# Fitting an antibody to FosB from Nocardia

The target is the metallothiol transferase FosB from Nocardia, and the binder is an antibody Fv. All structures and binding changes here come from a model's assessment of predicted interfaces, and none is measured.

Target: MYIRMRIAYFSEVAVTIVLNHTIVPAADRHAAATFFADLLGLAVGGQIGPFAPVRVNDDLTLDFDDRVTVVPGHYGFLVDADTFDALLRRLARQPEVDFGSGVEHGWDRAINQLAGGRGVYVRAPDGHSYEFFTAAP

Starting design: VH: EVQLVQSGGGLVKPGGSLRLSCAASGITFSDQYMSWVRQAPGKGLEWVSVIFRSGYGNYADSVKGRFTISRDNSKNTLYLQMNSLRAEDTAVYYCAREYLAKKSSEILDYWGQGTLVTVSS VL: DIQMTQSPSSLSASVGDRVTITCRASQSSGGEPNWYQQKPGKAPKLLIYATDKLESGVPSRFSGSGSETEFTLTISSLHPDDFATYYCQQTFLSSELTFGQGTKVEIK

Predicted structure:
């Protein structure tokens, strides 16, 4: 028992690097947080300081911030099949929301099958591109 | 305790209008997805409309262009404005909360008591 | 368009009987079905969500199973309180929240 613990200390404890939080620029932090949260069925965590936070998973929070100039960004998310299917249902139920198979294909309301999985790009009102896929490129 | 208390409804002639209300308590209303579901006399359940937290609404094809879903978060109240009513719109109308669980279809876990709308000449 | 078909549309059964209701979708959905019970003059009540998960307060004689396009609700031993109409429901990728046509369970 004691020897096994010493081996674990030397050989196996990998340092996991996880993006814990990031700022997402927004014109209106509550509207932007709500838009993103509605794609994935997430809660909006109320206001914490200057942010409208969305907890994406146990590790990641997006902090929507409307005190900065918005320059369109790109945010990619690896999701499981159930989450992707729920996303498609929500996109279909929001006909005013632009989405598509790739930026170069316009917002064609289709998905792609890159990397042997499924993928989709969603255009936020602020101009950000949210990408969701079941297999990482 | 979650309660959805409905009001409105009644008898109206074809082409007329009604507004249904659904007052919520016991939940943080502004965080909720809300739906309307109707049931014609002696028939099954038919989904009518959903409203997102953003105020964005979507509708069944049978009511598109005639019905408008809305919410007033300051009053914890959901509305359904029904215009250009037809005989086939006669039904009991229920409001319900949509709950979103992983793997599941959208769940209707709390329901109002129902409000009868009768469209008749 | 996507349709959900319940079978049977109605059935007659006695207290203590095992009852099975089937719900078939015309195509696969990414969201697993929910089941509702409705008694005359009352709003529907959620029984089961995500195929097989019992809602709080629902008796263990109710169970759900199935996958892809075919799902079942089972009442292992029918009680007097179980005479009602049962609906399955899914939300499909076509955007609509869709109910089956209902199964009425009547006393024999």
């Amino acid at each position: 028992m004691y020897i096994r613990m010493r081996i674990a200390y030397f050989s196996e404890v990998a340092v996991t690097i996880v993006l814990n939080h990031t700022i997402v620029p927004a014109a209106d932090r509550h509207a932007a947080a709500t838009f993103f949260a509605d794609l994935l069925g997430l809660a909006v965590g109320g206001q914490i300081g200057p942010f409208a936070p969305v907890r994406v998973n146990d590790d990641l929070t997006l902090d929507f911030d409307d005190r900065v100039t918005v320059v369109p960004g790109h945010y990619g998310f690896l999701v499981d099949a159930d989450t992707f299917d729920a996303l498609l249902r929500r996109l279909a139920r929001q006909p005013e929301v632009d989405f598509g198979s790739g930026v170069e294909h316009g917002w064609d309301r289709a998905i792609n099958q890159l990397a042997g999985g499924r993928g989709v790009y969603v255009r936020a009102p602020d101009g950000h591109s949210y990408e969701f896929f079941t297999a990482a490129p | 305790e979650v309660q959805l208390v409905q009001s409105g409804g009644g008898l109206v002639k074809p082409g007329g209008s009604l507004r249904l209300s659904c007052a919520a308590s016991g939940i943080t209303f502004s965080d909720q997805y809300m739906s309307w579901v109707r049931q014609a006399p002696g028939k099954g359940l038919e989904w009518v409309s959903v409203i997102f937290r953003s105020g964005y609404g979507n509708y069944a094809d049978s009511v598109k262009g005639r019905f408008t879903i809305s919410r007033d978060n300051s009053k914890n109240t959901l509305y359904l404005q029904m215009n250009s009513l037809r005989a086939e719109d006669t039904a009991v109308y229920y409001c319900a909360r949509e709950y979103l669980a992983k793997k599941s279809s959208e769940i209707l876990d709390y329901w109002g008591q129902g409000t009868l709308v009768t469209v008749s000449s | 368009d996507i349709q959900m078909t319940q079978s049977p549309s109605s059935l007659s059964a006695s207290v203590g009987d095992r009852v099975t209701i089937t719900c078939r979708a015309s195509q696969s959905s990414g969201g697993e079905p929910n089941w509702y019970q409705q008694k005359p003059g009352k709003a529907p009540k959620l029984l089961i969500y995500a195929t097989d998960k019992l809602e709080s307060g629902v008796p263990s004689r109710f169970s759900g199973s199935g996958s892809e396009t075919e799902f079942t609700l089972t009442i292992s031993s029918l009680h007097p309180d179980d005479f009602a109409t049962y609906y399955c429901q899914q939300t499909f990728l076509s955007s609509e929240l869709t109910f089956g046509q209902g199964t009425k369970v009547e006393i024999k």

Numbering is sequential along each chain. Antibody residues are marked heavy or light, and unmarked residues belong to the target.

The starting design lies against a helix bearing Arg89, Arg90 and Arg93. Heavy Glu98 forms a salt bridge with Arg93, heavy Glu106 pairs with Arg89 and Arg93, and light Leu93 rests on Leu88 and Arg89. Heavy Tyr33 and heavy Arg53 hold Asp38 on another helix, while CDR-H2 covers the loop from Gln94 to Glu96.

## 1. Light Gly30 to Asp and Phe92 to Thr

Light Gly30, in CDR-L1, grazes Asp85 and Arg89, and light Phe92, in CDR-L3, grazes Arg89. The mutant is predicted to bind far worse than the starting design and has no reliable pose. A carboxylate near Asp85 may be repelled, though either edit could be responsible.

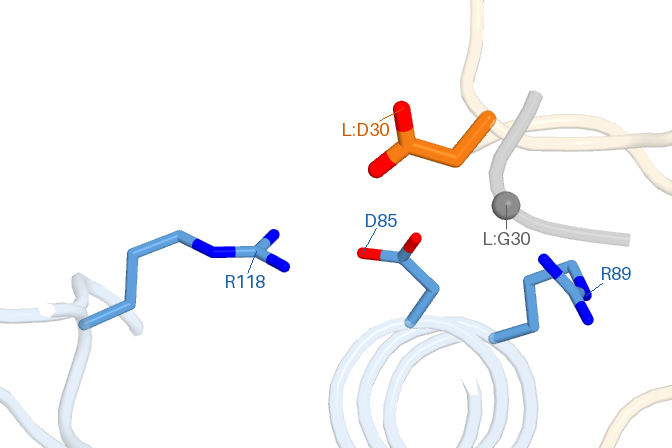
Light Gly30 to Asp near Asp85, Arg89 and Arg118, with the old side chain gray, the new one orange and target residues blue. The close-ups each come from a single predicted structure, whose polar contacts are dashed; the description keeps to bonds found in a majority of the models.

## 2. Light Ser95 to Pro

Light Ser95, in CDR-L3, only brushes Ala92 and Arg93. With proline, the design is expected to be a stronger binder and becomes the running best. The new residue's backbone hydrogen-bonds to Arg93, perhaps because the ring holds the loop in a suitable shape. Heavy-chain contacts also shift, with heavy Lys103 gaining a backbone bond to Arg89.

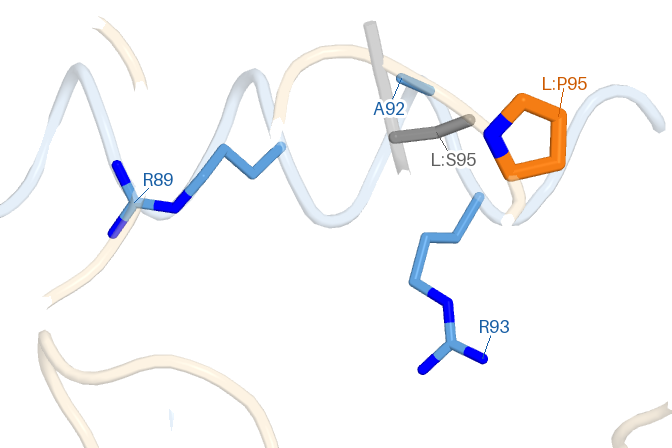
Light Ser95 to Pro beside Arg89, Ala92 and Arg93.

## 3. Heavy Tyr33 to Trp and Lys103 to Ser

Heavy Tyr33, in CDR-H1, lies against Asp38 and hydrogen-bonds to it. Heavy Lys103, in CDR-H3, pairs with Asp80, touches Asp82 and bonds through its backbone to Arg89. The pair of edits is predicted to be advantageous, and both carry forward.

Tryptophan keeps the hold on Asp38 and also reaches Gln94, while serine gives up only the salt bridge. The broader ring plausibly adds useful packing, but neither edit is tested alone.

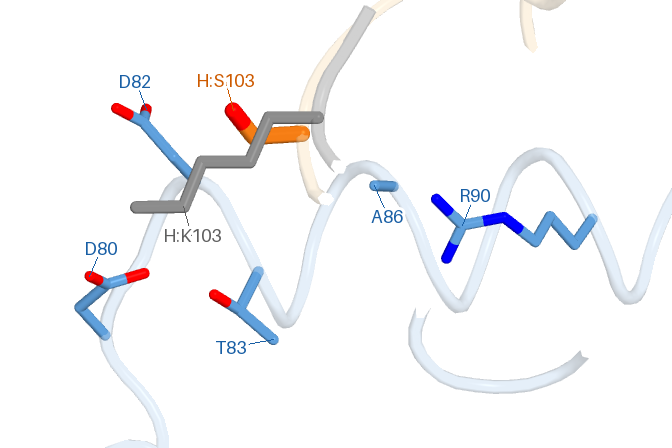
Heavy Lys103 to Ser among Asp80, Asp82, Thr83, Ala86 and Arg90.

## 4. Light Gly31 to Val

Light Gly31, in CDR-L1, makes glancing contact with Arg89. This mutant is expected to be a much weaker binder than the running best. Valine does press against Arg89, so the added contact offers no explanation. The loop may need glycine's small size or backbone freedom.

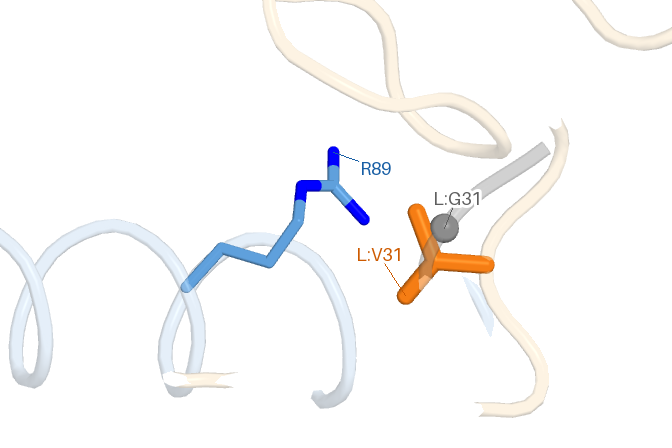
Light Gly31 to Val beside Arg89, with the old binder laid onto the new pose.

## 5. Heavy Phe52 to Tyr, light Phe92 to Ile and Leu93 to Ala

Heavy Phe52, in CDR-H2, rests on Gln94. Light Phe92 skims Arg89, and light Leu93 covers Leu88 and Arg89. Together the edits are predicted to be highly damaging.

Tyrosine adds a hydrogen bond to the Arg93 backbone, but neither light-chain position keeps a steady contact. Losing the leucine's nonpolar packing is a likely cost.

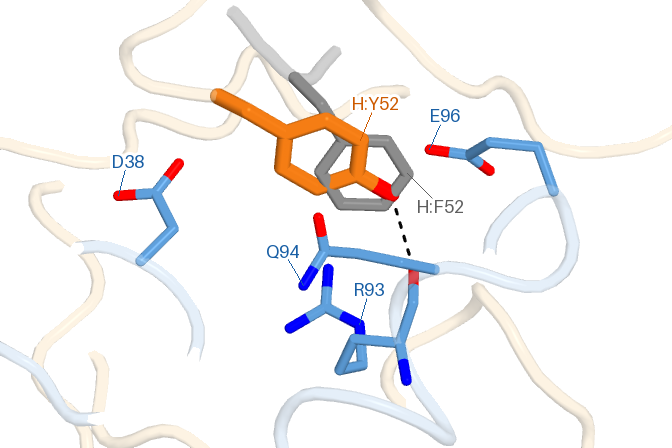
Heavy Phe52 to Tyr with Asp38, Arg93, Gln94 and Glu96.

## 6. Heavy Tyr56 to His

Heavy Tyr56, in CDR-H2, lies against Glu96. Histidine is predicted to be tolerated, with about the same binding, and the running best stays. The smaller ring makes the same contact, which suggests that tyrosine's hydroxyl contributes little.

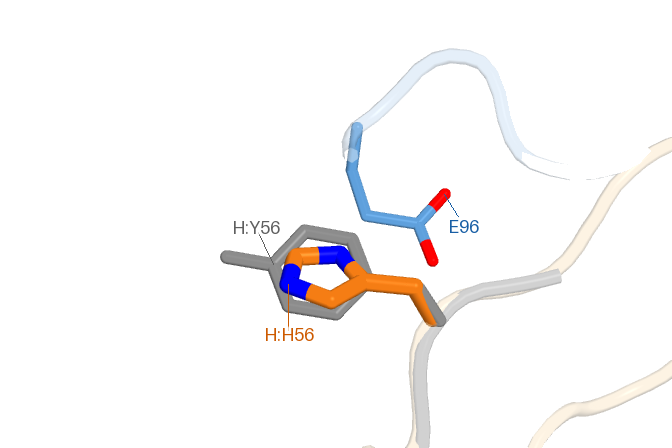
Heavy Tyr56 to His against Glu96.

## 7. Light Ser94 to Thr and Leu97 to Ile

In CDR-L3, light Ser94 brushes Ala92 and Arg93, and light Leu97 sits against Arg93. Predicted binding is essentially unchanged, and neither edit is kept. Threonine remains peripheral and isoleucine still meets Arg93, as fits two conservative replacements.

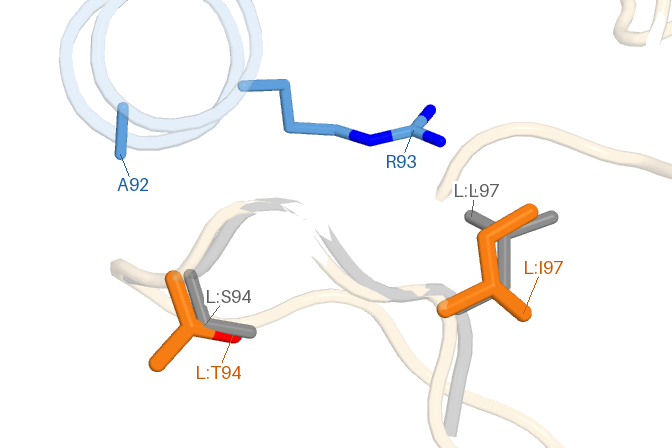
Light Ser94 to Thr and Leu97 to Ile near Ala92 and Arg93.

## 8. Heavy Trp33 to His, Phe52 to Ser and Ala101 to Tyr

Heavy Trp33 bonds to Asp38 and shares Gln94 with heavy Phe52, while the backbone of heavy Ala101 bonds to Arg90. The mutant is predicted to bind much worse, and its placement is uncertain. Shrinking both aromatic residues may hollow out the interface, or the tyrosine may crowd CDR-H3.

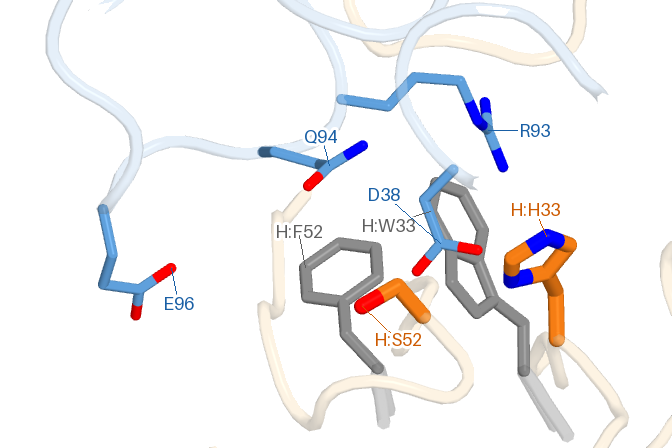
Heavy Trp33 to His and Phe52 to Ser with Asp38, Arg93, Gln94 and Glu96.

## 9. Heavy Leu100 to Ser and light Gly30 to Phe

Heavy Leu100, in CDR-H3, leans on Asp38, and light Gly30 just reaches Arg89. A weaker binder is expected from this pair.

Serine hydrogen-bonds to Arg90, and phenylalanine meets Asp85 and Leu88 with a backbone bond to Arg89. Heavy Glu106, however, switches its salt bridge from Arg93 to Arg89. That shift, or the loss of leucine's packing, may outweigh the gains.

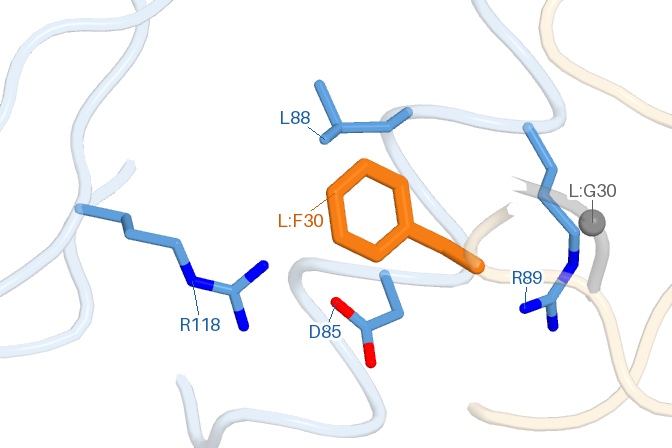
Light Gly30 to Phe near Asp85, Leu88, Arg89 and Arg118, with the old binder laid onto the new pose.

## 10. Heavy Trp33 to Lys and Tyr56 to Arg, light Leu93 to Tyr

Heavy Trp33 spans Asp38 and Gln94, heavy Tyr56 touches Glu96, and light Leu93 lies on Leu88 and Arg89. The combination is predicted to be severely damaging, and no dependable pose emerges. Although the new positive charges could complement Asp38 and Glu96, flexible chains may be poor substitutes for rings, especially near the target's arginines.

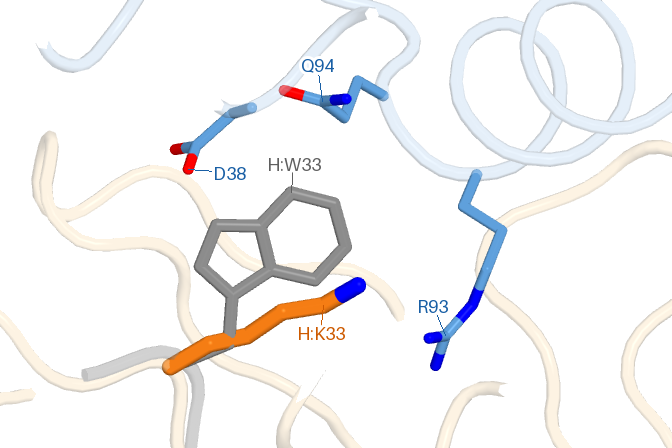
Heavy Trp33 to Lys near Asp38, Arg93 and Gln94, with the mutant laid onto the earlier design's pose.

## 11. Heavy Ser104 to Asp, light Ser29 to Asn and Ser94 to Asp

Heavy Ser104 grazes Arg89, light Ser29 bonds to it through the backbone, and light Ser94 skims Ala92 and Arg93. This mutant is predicted to bind worse.

Neither aspartate forms a salt bridge, and asparagine loses steady contact. Heavy Leu100 also leaves Asp38, although heavy Glu106 gains Arg89. Acidic groups merely placed near the arginines may not repay the cost of shedding water.

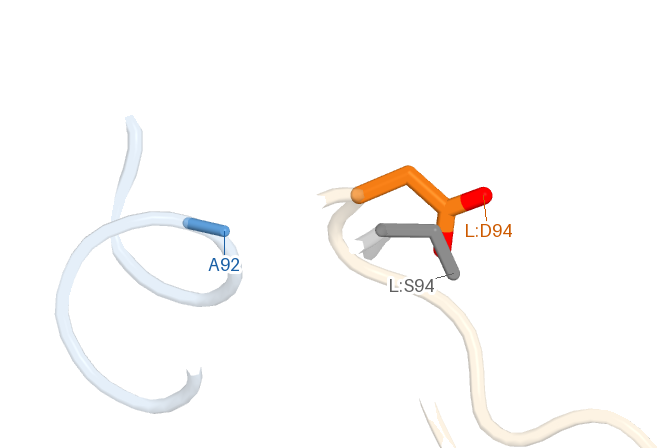
Light Ser94 to Asp beside Ala92.

## 12. Heavy Arg53 to Ser, Gly57 to Thr and Leu100 to Val

In CDR-H2, heavy Arg53 touches Thr34 and forms a salt bridge with Asp38, while heavy Gly57 has no steady partner. Heavy Leu100 rests on Asp38. The mutant is expected to be a stronger binder and becomes the running best.

Serine hydrogen-bonds to Asp38, threonine's backbone bonds to Glu96, and valine touches both Asp38 and Arg90. Heavy Phe52 also gains packing on Arg93. Shorter side chains at heavy 53 and 100 may allow a closer fit, but the credit cannot be divided.

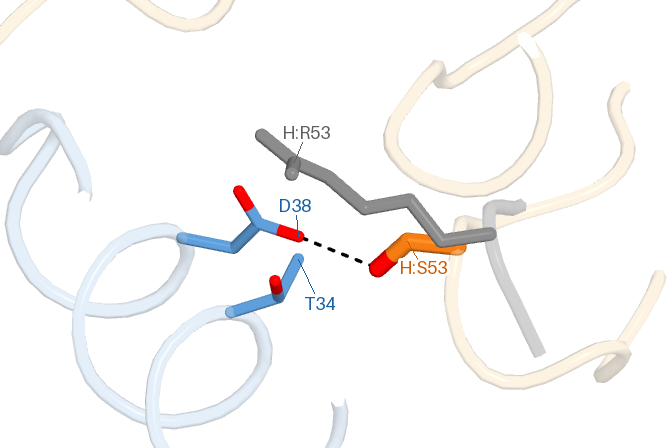
Heavy Arg53 to Ser with Thr34 and Asp38.

## 13. Heavy Trp33 to Thr and Val100 to Asp, light Thr91 to Ser

Heavy Trp33 and heavy Val100 both lie against Asp38 and Arg90, with the tryptophan also bonding to Asp38 and reaching Gln94. Light Thr91 brushes Arg89 and Arg93. A far weaker binder is expected, with no trustworthy pose. Removing the large ring and placing a negative charge beside Asp38 are both plausible causes.

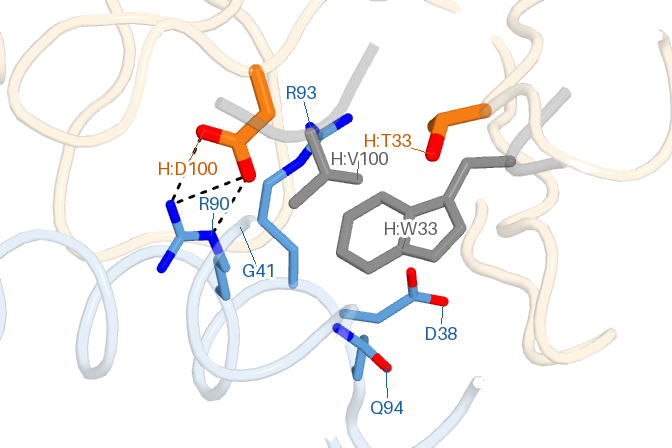
Heavy Trp33 to Thr and Val100 to Asp among Asp38, Gly41, Arg90, Arg93 and Gln94.

## 14. Heavy Val50 to Lys and Glu98 to Pro, light Phe92 to Tyr

Heavy Val50 grazes Arg93, heavy Glu98 forms a salt bridge with it, and light Phe92 skims Arg89. The mutant is predicted to bind far worse and cannot be placed with confidence. Arg93 would lose an acidic partner and gain a positive neighbour, and proline could also distort the base of CDR-H3.

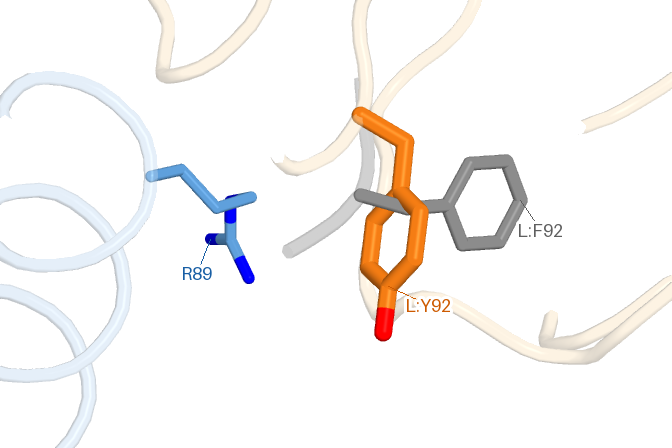
Light Phe92 to Tyr near Arg89.

## 15. Heavy Asn58 to Ser

Heavy Asn58, in CDR-H2, hydrogen-bonds to the Arg93 backbone and touches Pro95. Serine is predicted to be advantageous and joins the running best. It keeps both interactions, while heavy Ser103 loses Asp82 and heavy Glu106 loses Arg90. The contacts do not explain the gain, though a shorter side chain may form the same bond with less strain.

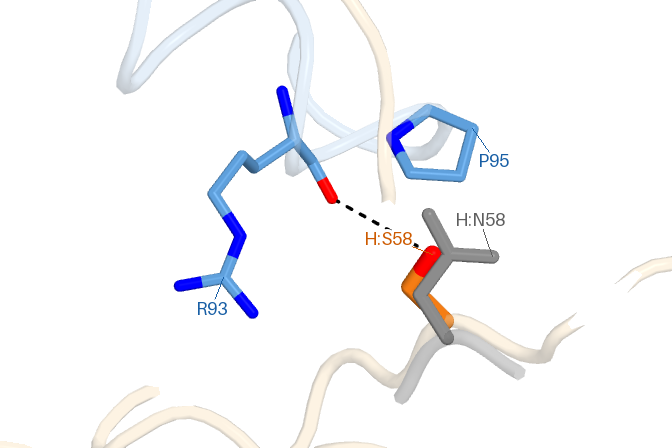
Heavy Asn58 to Ser beside Arg93 and Pro95.

## 16. Heavy Lys102 to Ser and Glu106 to Asn, light Glu32 to Pro

Heavy Lys102 bonds through its backbone to Arg90, heavy Glu106 pairs with Arg93, and light Glu32 has no steady target contact. These edits are predicted to be damaging and are not kept.

Serine preserves the backbone bond and touches Gly41, and proline grazes Arg89. Asparagine only brushes Arg93, and heavy Ser103 loses its bond to Arg89. The missing salt bridge is a likely contributor.

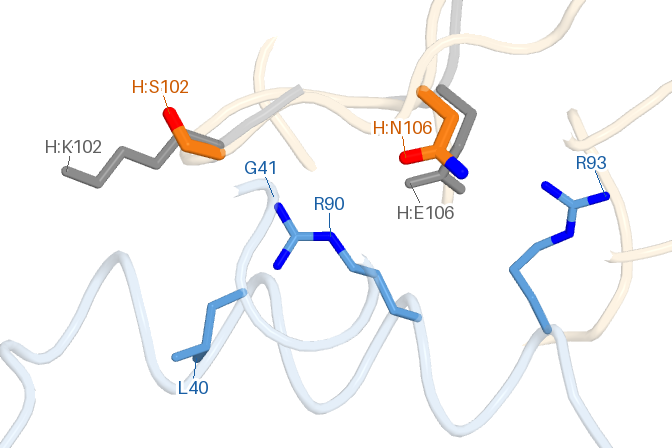
Heavy Lys102 to Ser and Glu106 to Asn with Leu40, Gly41, Arg90 and Arg93.

## What the target wants from a binder

The overall best is mutant 15, which combines the edits of mutants 2, 3, 12 and 15. It is predicted to bind far better than the starting design, with a confidently modelled interface.

Final design: VH: EVQLVQSGGGLVKPGGSLRLSCAASGITFSDQWMSWVRQAPGKGLEWVSVIFSSGYTSYADSVKGRFTISRDNSKNTLYLQMNSLRAEDTAVYYCAREYVAKSSSEILDYWGQGTLVTVSS VL: DIQMTQSPSSLSASVGDRVTITCRASQSSGGEPNWYQQKPGKAPKLLIYATDKLESGVPSRFSGSGSETEFTLTISSLHPDDFATYYCQQTFLSPELTFGQGTKVEIK

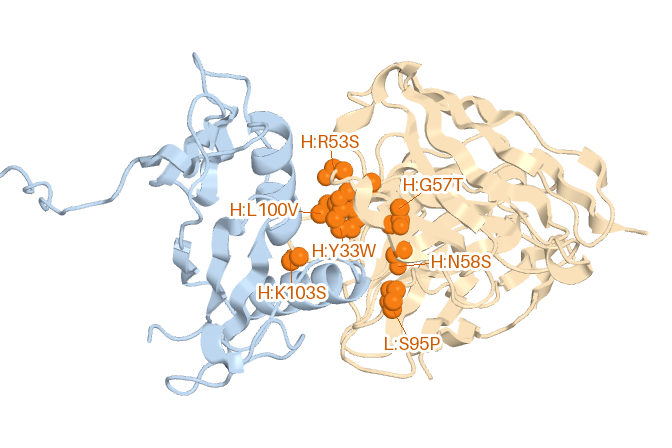
The final complex, with the target pale blue, the binder pale orange and side chains that differ from the start as orange spheres.

The predictions favor surrounding Arg93 with acidic side chains at heavy 98 and 106, packing from heavy Phe52 and light Leu97, and hydrogen bonds from light Pro95 and heavy Ser58. Arg89 and Arg90 are held largely by the antibody's backbone, at heavy 101 to 103 and light 29, with light Leu93 covering Leu88 and Arg89.

Around Asp38, they favor a large hydrogen-bonding ring at heavy 33, a compact nonpolar residue at heavy 100 and serine at heavy 53. Along the target's loop, tyrosine or histidine serves at heavy 56, and heavy Thr57 offers a backbone bond to Glu96.

The clearest edit to avoid is light Gly31 to Val. On evidence from combined edits only, the predictions also disfavor enlarging light Gly30, replacing light Phe92 or Leu93, shrinking heavy Trp33, making heavy 100 polar and removing the acidic partners of Arg93.